The target is a DUF126 domain-containing protein from Clostridia, or possibly one domain of it. Its binding site was a largely helical surface, bordered by strand and loop residues, that mixed nonpolar side chains with charged ones. The binder was an 86-residue minibinder.

Target sequence: MKIIQGKPVVPGESRGRALVSRVPLSFWGGVDPHTGEVIDVHHDLSGQVITRKALLIPSGRGSCSGSGIMLEMIRQKTCPNILISIEAEPIISLGSVLGYELYKRGVPILTITKEEYESIPDGALITVKEDGRITVE

Starting binder sequence: DEEEVEFLRETIEALSRVIIRFRKALKEAKETGDKEKLKFLSTQRKHMIKFIRYLQRKVKRLAGKNMSERDAREMQRTLRRALRML

Structure prediction before any mutation:
């Protein structure tokens, strides 16, 4: 069991199994908001479903429409439970903030260092707290 | 279609509240001199502007199809107010 102090971008509490990527992900064009599936055939998570996972992507990529995709995923209940990245994601964070405002549910979003990111095994059970505390089991 | 129009309406209605929270965060970051937070918020502002313009284009495209002209005008008015708040 490992404890990491992350930096909250969108605070919240949740838990989920780590789904770890080494490749930036674009929510617009790269994720189907109705299924939660990564549909970018070139992405290392292609074909996997991110719903209820603790999704680890190094950064986001793409257009401002990614905020709308995140919001739609929250509406459809296909979003991840947690989003952890190395670089802060202002596009995706806007979608989560809108989700909280409209549906009283959002996706906690945190940043951690590259070294901390690389220390999290795929499939580990991730728990996050409001203050950014991350437990890896 | 009608699900898309409802999603758009909901998103537009929430924008003013989200922008108010953004402005509060910006004020606090300025008062504390948090340069990293200021940089993040500056980038977030640029994305919110682009997102609002994207919503304006979507409302224009749907006007007269799945959305009445009256509803489209009201949504555009709300989006213009949101831009002014930023």
């Amino acid at each position: 069991m490992k404890i990491i102090q992350g930096k909250p971008v969108v605070p919240g509490e949740s838990r989920g199994r780590a789904l770890v990527s080494r490749v930036p992900l674009s929510f617009w064009g790269g994720v189907d908001p109705h299924t939660g599936e990564v549909i970018d055939v070139h992405h290392d998570l292609s074909g996997q479903v991110i719903t209820r996972k603790a999704l680890l992507i190094p950064s986001g990529r793409g257009s401002c429409s990614g905020s709308g995709i995140m919001l739609e995923m929250i509406r459809q209940k296909t979003c991840p439970n947690i989003l952890i990245s190395i670089e802060a994601e202002p596009i995706i964070s806007l979608g989560s903030v809108l989700g909280y405002e409209l549906y009283k549910r959002g996706v906690p979003i945190l940043t951690i260092t590259k070294e901390e990111y690389e220390s999290i095994p795929d499939g580990a059970l991730i728990t996050v707290k409001e203050d950014g505390r991350i437990t890896v089991e | 279609d009608e699900e898309e129009v409802e999603f758009l309406r909901e998103t537009i209605e929430a924008l003013s509240r989200v922008i108010i929270r953004f402005r509060k965060a910006l004020k606090e970051a300025k008062e504390t001199g948090d340069k990293e937070k200021l940089k993040f918020l500056s980038t977030q502002r640029k994305h919110m502007i682009k997102f609002i313009r994207y919503l304006q284009r979507k409302v224009k495209r749907l006007a007269g199809k799945n959305m009445s002209e009256r509803d489209a005008r009201e949504m555009q008015r709300t989006l213009r107010r949101a831009l002014r708040m930023l």

All structures and binding outcomes here were predicted from modeled interfaces, and none was measured.

In the starting design, binder helix 1 lay across target L71, V97, L98 and L102, with R17 and R21 forming salt bridges to target E101. Helix 2 ran from target K7 and V9, past P90 and L94, to C64. Each variant mutated the parent sequence, meaning the best design up to that point.

## Variant 1: E10F + F51V

E10F + F51V ranked far lower than the starting design, and no reliable bound structure emerged. Binder E10, in helix 1, had rested on target L102 and hydrogen-bonded to Y103. Binder F51, in helix 2, had spanned target C64, S67, G68, L94 and L98. Valine was probably too short to fill that space, although the loss of the polar glutamate may also have mattered.

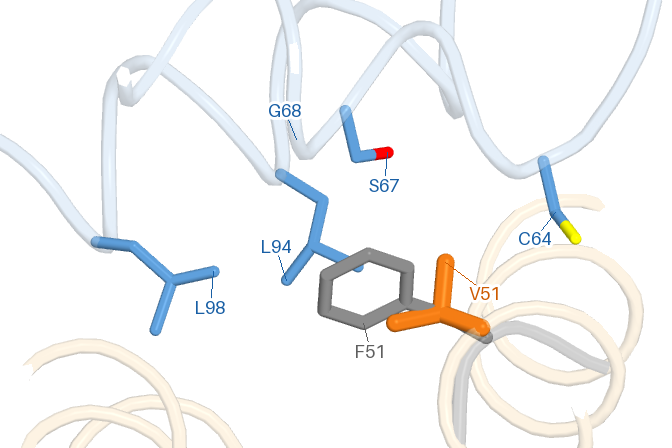
F51V, overlaid on the parent's pose near target C64, S67, G68, L94 and L98, with the old side chain gray, the new one orange and target residues blue. These views use one predicted model apiece and draw its polar contacts as dashes; a bond that most other predictions lack is treated as absent in the text.

## Variant 2: Q44F

Q44F was predicted to bind far more tightly and became the parent sequence. The helix 2 glutamine had touched only target P90, whereas phenylalanine also reached S93 and L94. The likely benefit came from replacing a polar amide with a flat, nonpolar ring that could bury proline and leucine surface.

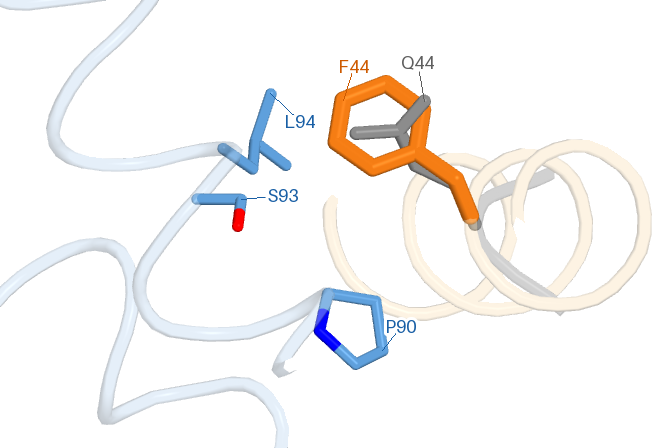
Q44F beside target P90, S93 and L94.

## Variant 3: E10D + I20P

E10D + I20P outperformed the parent sequence in silico, and both helix 1 mutations were carried forward. The shorter aspartate still lay against target L102, and position 20 made no lasting target contact before or after. Binder A14 gained contact with target E101, while L15 replaced V18 against target L98. Proline tends to bend helices, so helix 1 may have settled differently, but neither mutation could be credited alone.

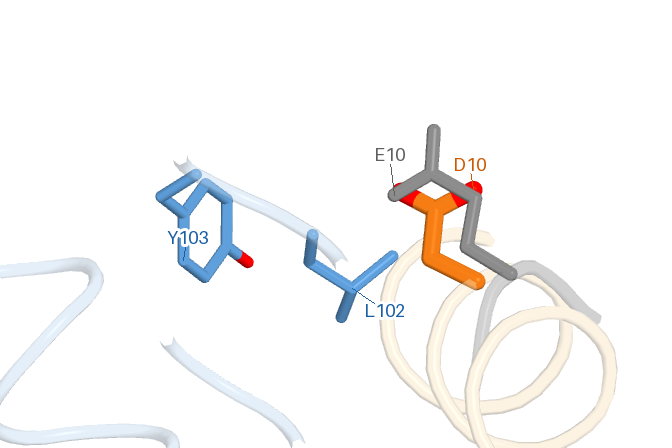
E10D near target L102 and Y103.

## Variant 4: L8A + K37E + H47Q

L8A + K37E + H47Q was predicted to bind far more weakly. Position 8 stayed off the target, and the new E37 only grazed target K7. In helix 2, Q47 kept the histidine's hydrogen bond to target S67 and added one to the C64 backbone, but lost P90. Binder F7 also lost target E72 and R75, and D10 lost L102. Removing L8 may have loosened the binder's own fold, though the cause remained uncertain.

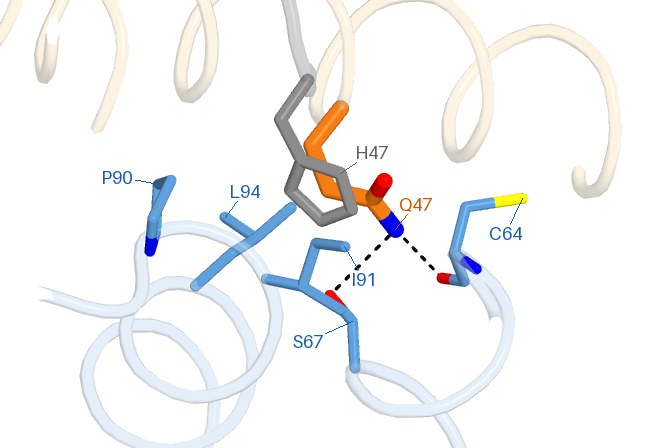
H47Q among target C64, S67, P90, I91 and L94.

## Variant 5: T43G + K50R

T43G + K50R ranked level with the parent sequence, which was retained. In helix 2, glycine gave up most of the threonine's contact with target P90, and arginine leaned on target C64 as lysine had. Unless the effects canceled, neither position depended much on its exact side chain.

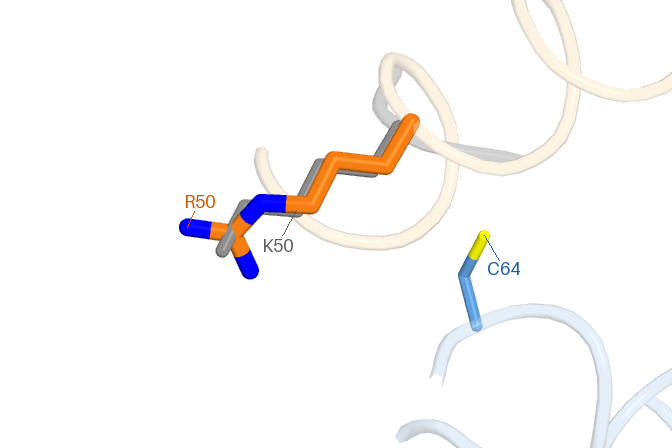
K50R next to target C64.

## Variant 6: L15F

L15F left predicted binding essentially unchanged and was not adopted. Leucine and phenylalanine both met target L98 from helix 1, so the extra bulk found no new partner. Contacts of binder F7 with target E72, D10 with L102 and H47 with C64 disappeared at no evident net cost.

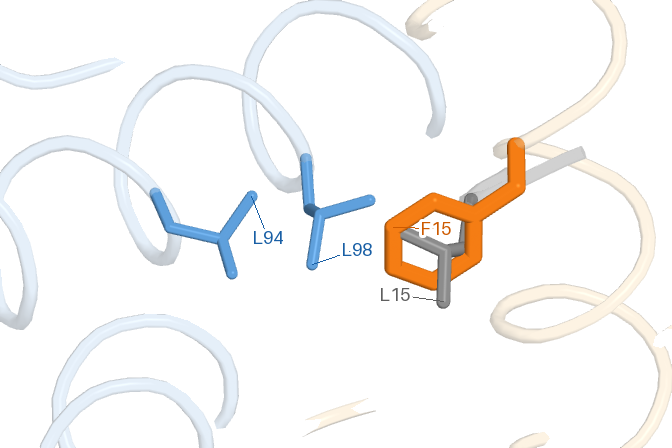
L15F near target L94 and L98.

## Variant 7: E3Q + E36D + H47N

E3Q + E36D + H47N performed much like the parent sequence in silico and was set aside. Binder position 3 still only brushed target R75, and D36 preserved the salt bridge to target K7. Binder N47 kept the hydrogen bond to target S67 but fell short of L94, while Y54 lost target C64. These conservative substitutions retained the polar interactions, which may explain the tie.

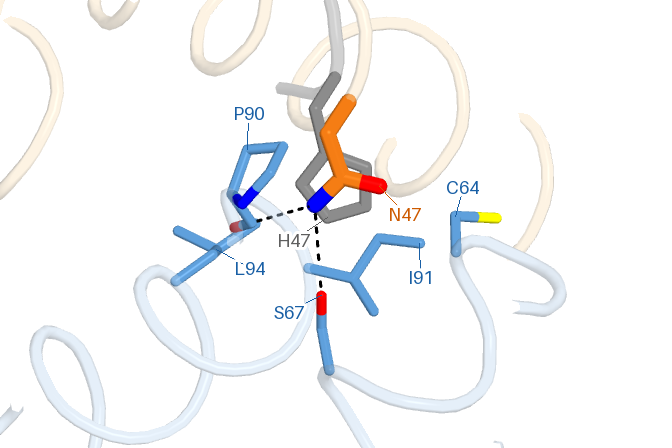
H47N among target C64, S67, P90, I91 and L94.

## Variant 8: M48W + Y54Q

M48W + Y54Q ranked far lower than the parent sequence. In helix 2, tryptophan met only target L94, as methionine had. Glutamine gained a hydrogen bond to target S65 but lost the tyrosine's contact with C64. Binder F51 also lost target G68, while F7 lost E72 and D10 lost L102. The bulky tryptophan may have displaced the helices, but its effect was not separated from that of Y54Q.

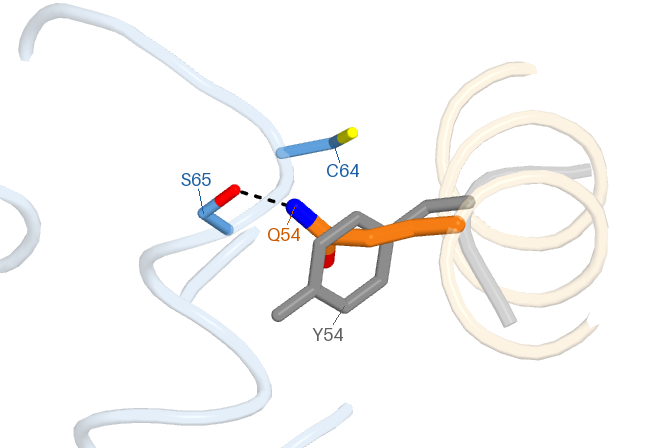
Y54Q beside target C64 and S65.

## Variant 9: T43A + H47Q + M48H

T43A + H47Q + M48H was predicted to bind more tightly and became the parent sequence. Binder A43 hardly reached target P90, and H48 took over the methionine's contact with L94. Binder Q47 added a hydrogen bond to the target C64 backbone while keeping the one to S67 and, this time, contact with P90. Binder V18 regained target L98, and Y54 lost C64.

The added hydrogen bond was a plausible contributor, since an amide can both donate and accept. However, H47Q had also appeared in the much lower-ranked variant 4, so the accompanying mutations evidently mattered.

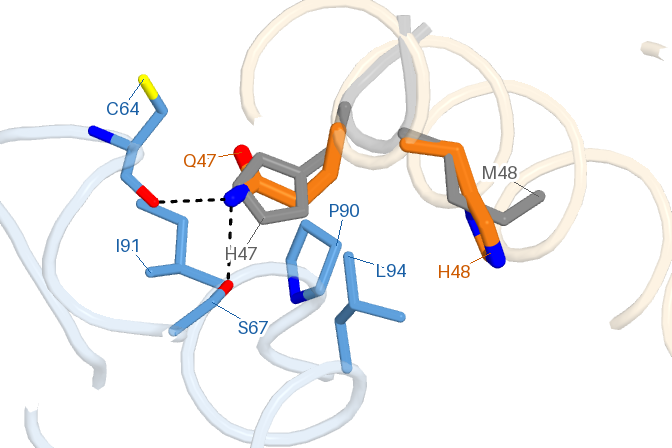
H47Q + M48H near target C64, S67, P90, I91 and L94.

## Variant 10: F22L

F22L made no appreciable difference to the ranking, so the parent sequence stood. Neither side chain at this helix 1 position engaged the target consistently, and exchanging one hydrophobic residue for another was apparently tolerated.

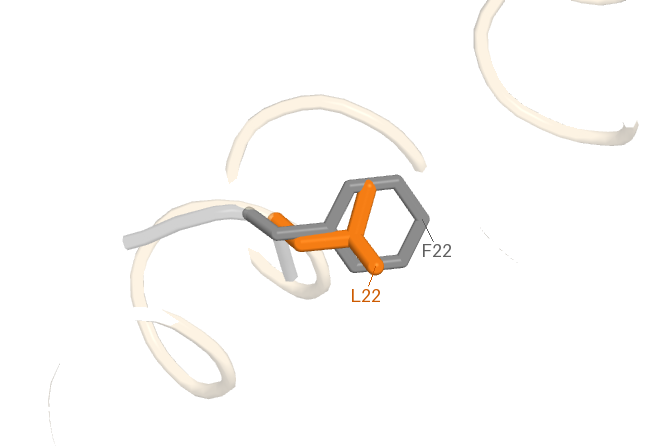
F22L, with no target residue close enough to be drawn.

## Variant 11: T11Y

T11Y underperformed badly in silico. The small helix 1 threonine had sat against target L71, but tyrosine met L98 instead. Nearby, binder F7 lost target R75, D10 lost L102 and A14 lost E101, although A43 gained P90 on the other helix. The ring was probably too large for the space and pushed helix 1 out of its close fit.

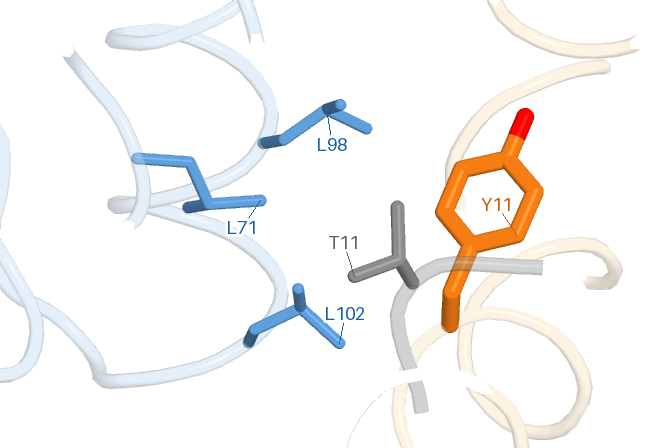
T11Y near target L71, L98 and L102.

## Variant 12: F7W + F40Y

F7W + F40Y was predicted to bind more weakly. In helix 1, W7 kept target L71 but lost R75, while binder D10 lost L102 and T11 lost L71. In helix 2, Y40 retained target V9, A88 and P90 and added a hydrogen bond to S93. The lost contacts suggested crowding by the tryptophan, though a cost of burying the tyrosine hydroxyl could not be excluded.

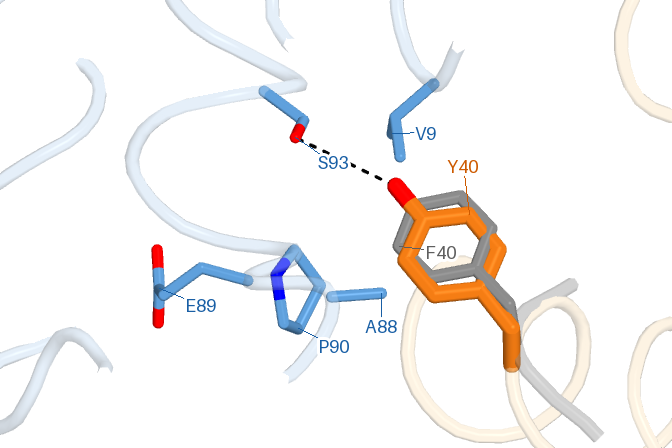
F40Y among target V9, A88, E89, P90 and S93.

## Variant 13: D10A + T11F + A14K

D10A + T11F + A14K ranked far lower and yielded no trustworthy complex. In the parent sequence, these helix 1 positions had met target L102, L71 and the E101/L102 pair, respectively. Phenylalanine may have repeated the crowding inferred for T11Y. Lysine could in principle pair with target E101, but it also put a long, charged chain where a methyl group had fitted against L102.

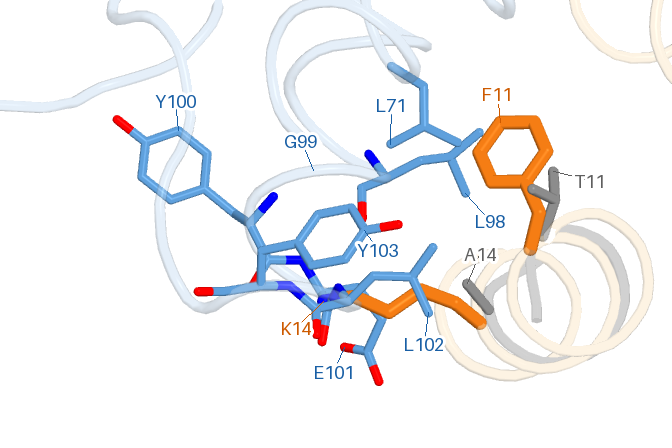
T11F + A14K, overlaid on the parent's pose near target L71, L98, E101 and L102.

## Variant 14: F40W + Y54H

F40W + Y54H matched the parent sequence in silico and was not kept. In helix 2, tryptophan added target E89 and S93 to the phenylalanine's contacts with V9, A88 and P90. Histidine replaced the tyrosine's packing against target S65 with a hydrogen bond. There appeared to be room for a larger ring at position 40, but the wider contact brought no net gain.

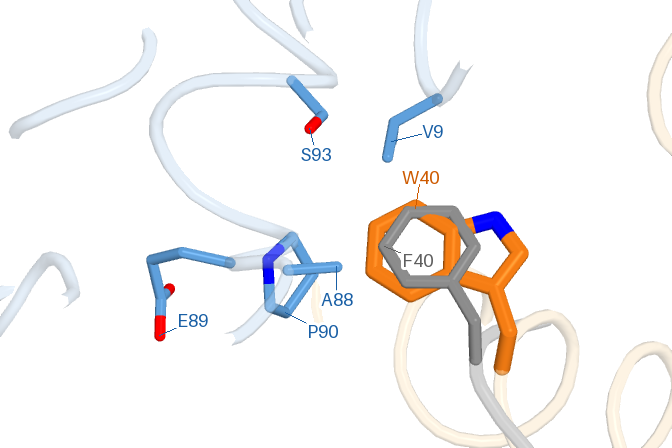
F40W among target V9, A88, E89, P90 and S93.

## Variant 15: L15I + F51A

L15I + F51A was predicted to bind far more weakly, and its placement on the target was unresolved. Binder L15 had contacted target L98, and F51 had covered S67, G68, L94 and L98. As in variant 1, shrinking F51 coincided with the loss of a defined complex, suggesting that the ring was an anchor. Both variants carried a second mutation, however, and here the β-branched isoleucine could have disturbed helix 1.

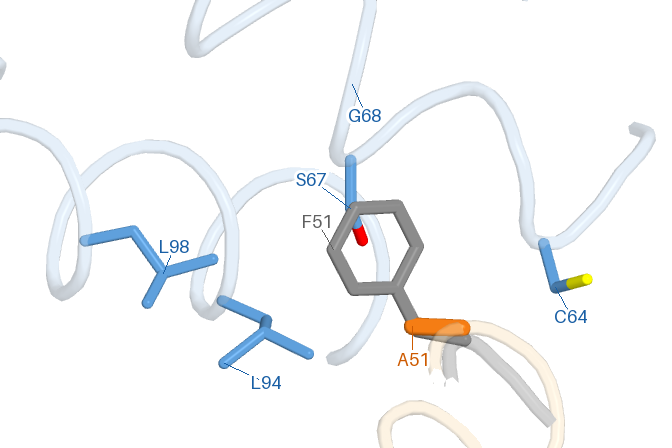
F51A, overlaid on the parent's pose near target C64, S67, G68, L94 and L98.

## Variant 16: Y54H

Y54H ranked alongside the parent sequence, which remained in place. Histidine again hydrogen-bonded to target S65, where tyrosine had simply rested against it. The two interactions seemed interchangeable, which implied that F40W had also been roughly neutral in variant 14.

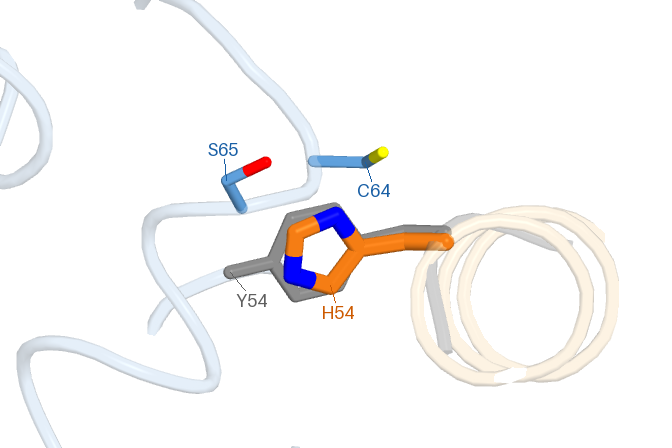
Y54H beside target C64 and S65.

## The best design and what the predictions favor

Variant 9 was the best overall, carrying E10D + I20P + T43A + Q44F + H47Q + M48H. It ranked far higher than the starting design, and its interface was modeled with confidence.

Final binder sequence: DEEEVEFLRDTIEALSRVIPRFRKALKEAKETGDKEKLKFLSAFRKQHIKFIRYLQRKVKRLAGKNMSERDAREMQRTLRRALRML

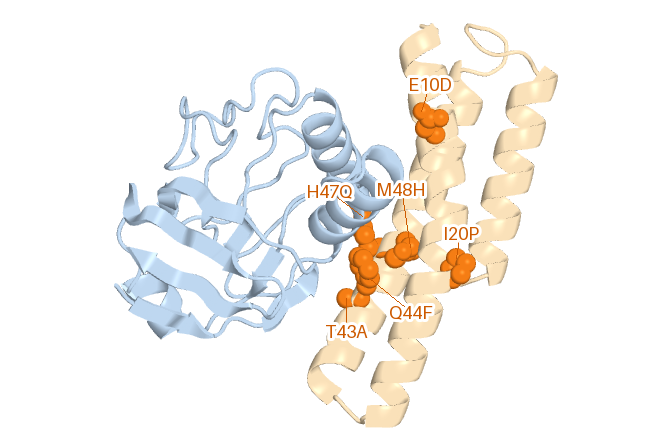
The final complex, with the target pale blue, the binder pale orange and side chains that differ from the start shown as orange spheres.

The predictions favored aromatic packing along binder helix 2. F44 over target P90, S93 and L94 gave the only gain traceable to a single mutation, and F51 appeared necessary between target G68, L94 and L98. Position 40 accepted phenylalanine or tryptophan against target V9, A88 and P90. Position 47 suited a polar side chain reaching target S67, with glutamine also bonding to the C64 backbone.

Helix 1 favored a close fit, with small residues at 11 and 14, phenylalanine at 7 against target L71, and hydrophobic side chains at 15 and 18 against L98. The salt bridges from binder R17 and R21 to target E101, and from an acid at 36 to target K7, persisted, although their removal was never tested. Binder positions 22, 43, 50 and 54 showed some tolerance for substitution.

The clearest thing to avoid was a large ring at binder position 11. Shrinking F51, lengthening A14 and placing tryptophan at 7 or 48 were also disfavored, though only in combination with other mutations. Extra hydrogen bonds or wider contacts were no guarantee of tighter predicted binding, especially when helix 1 lost its close fit.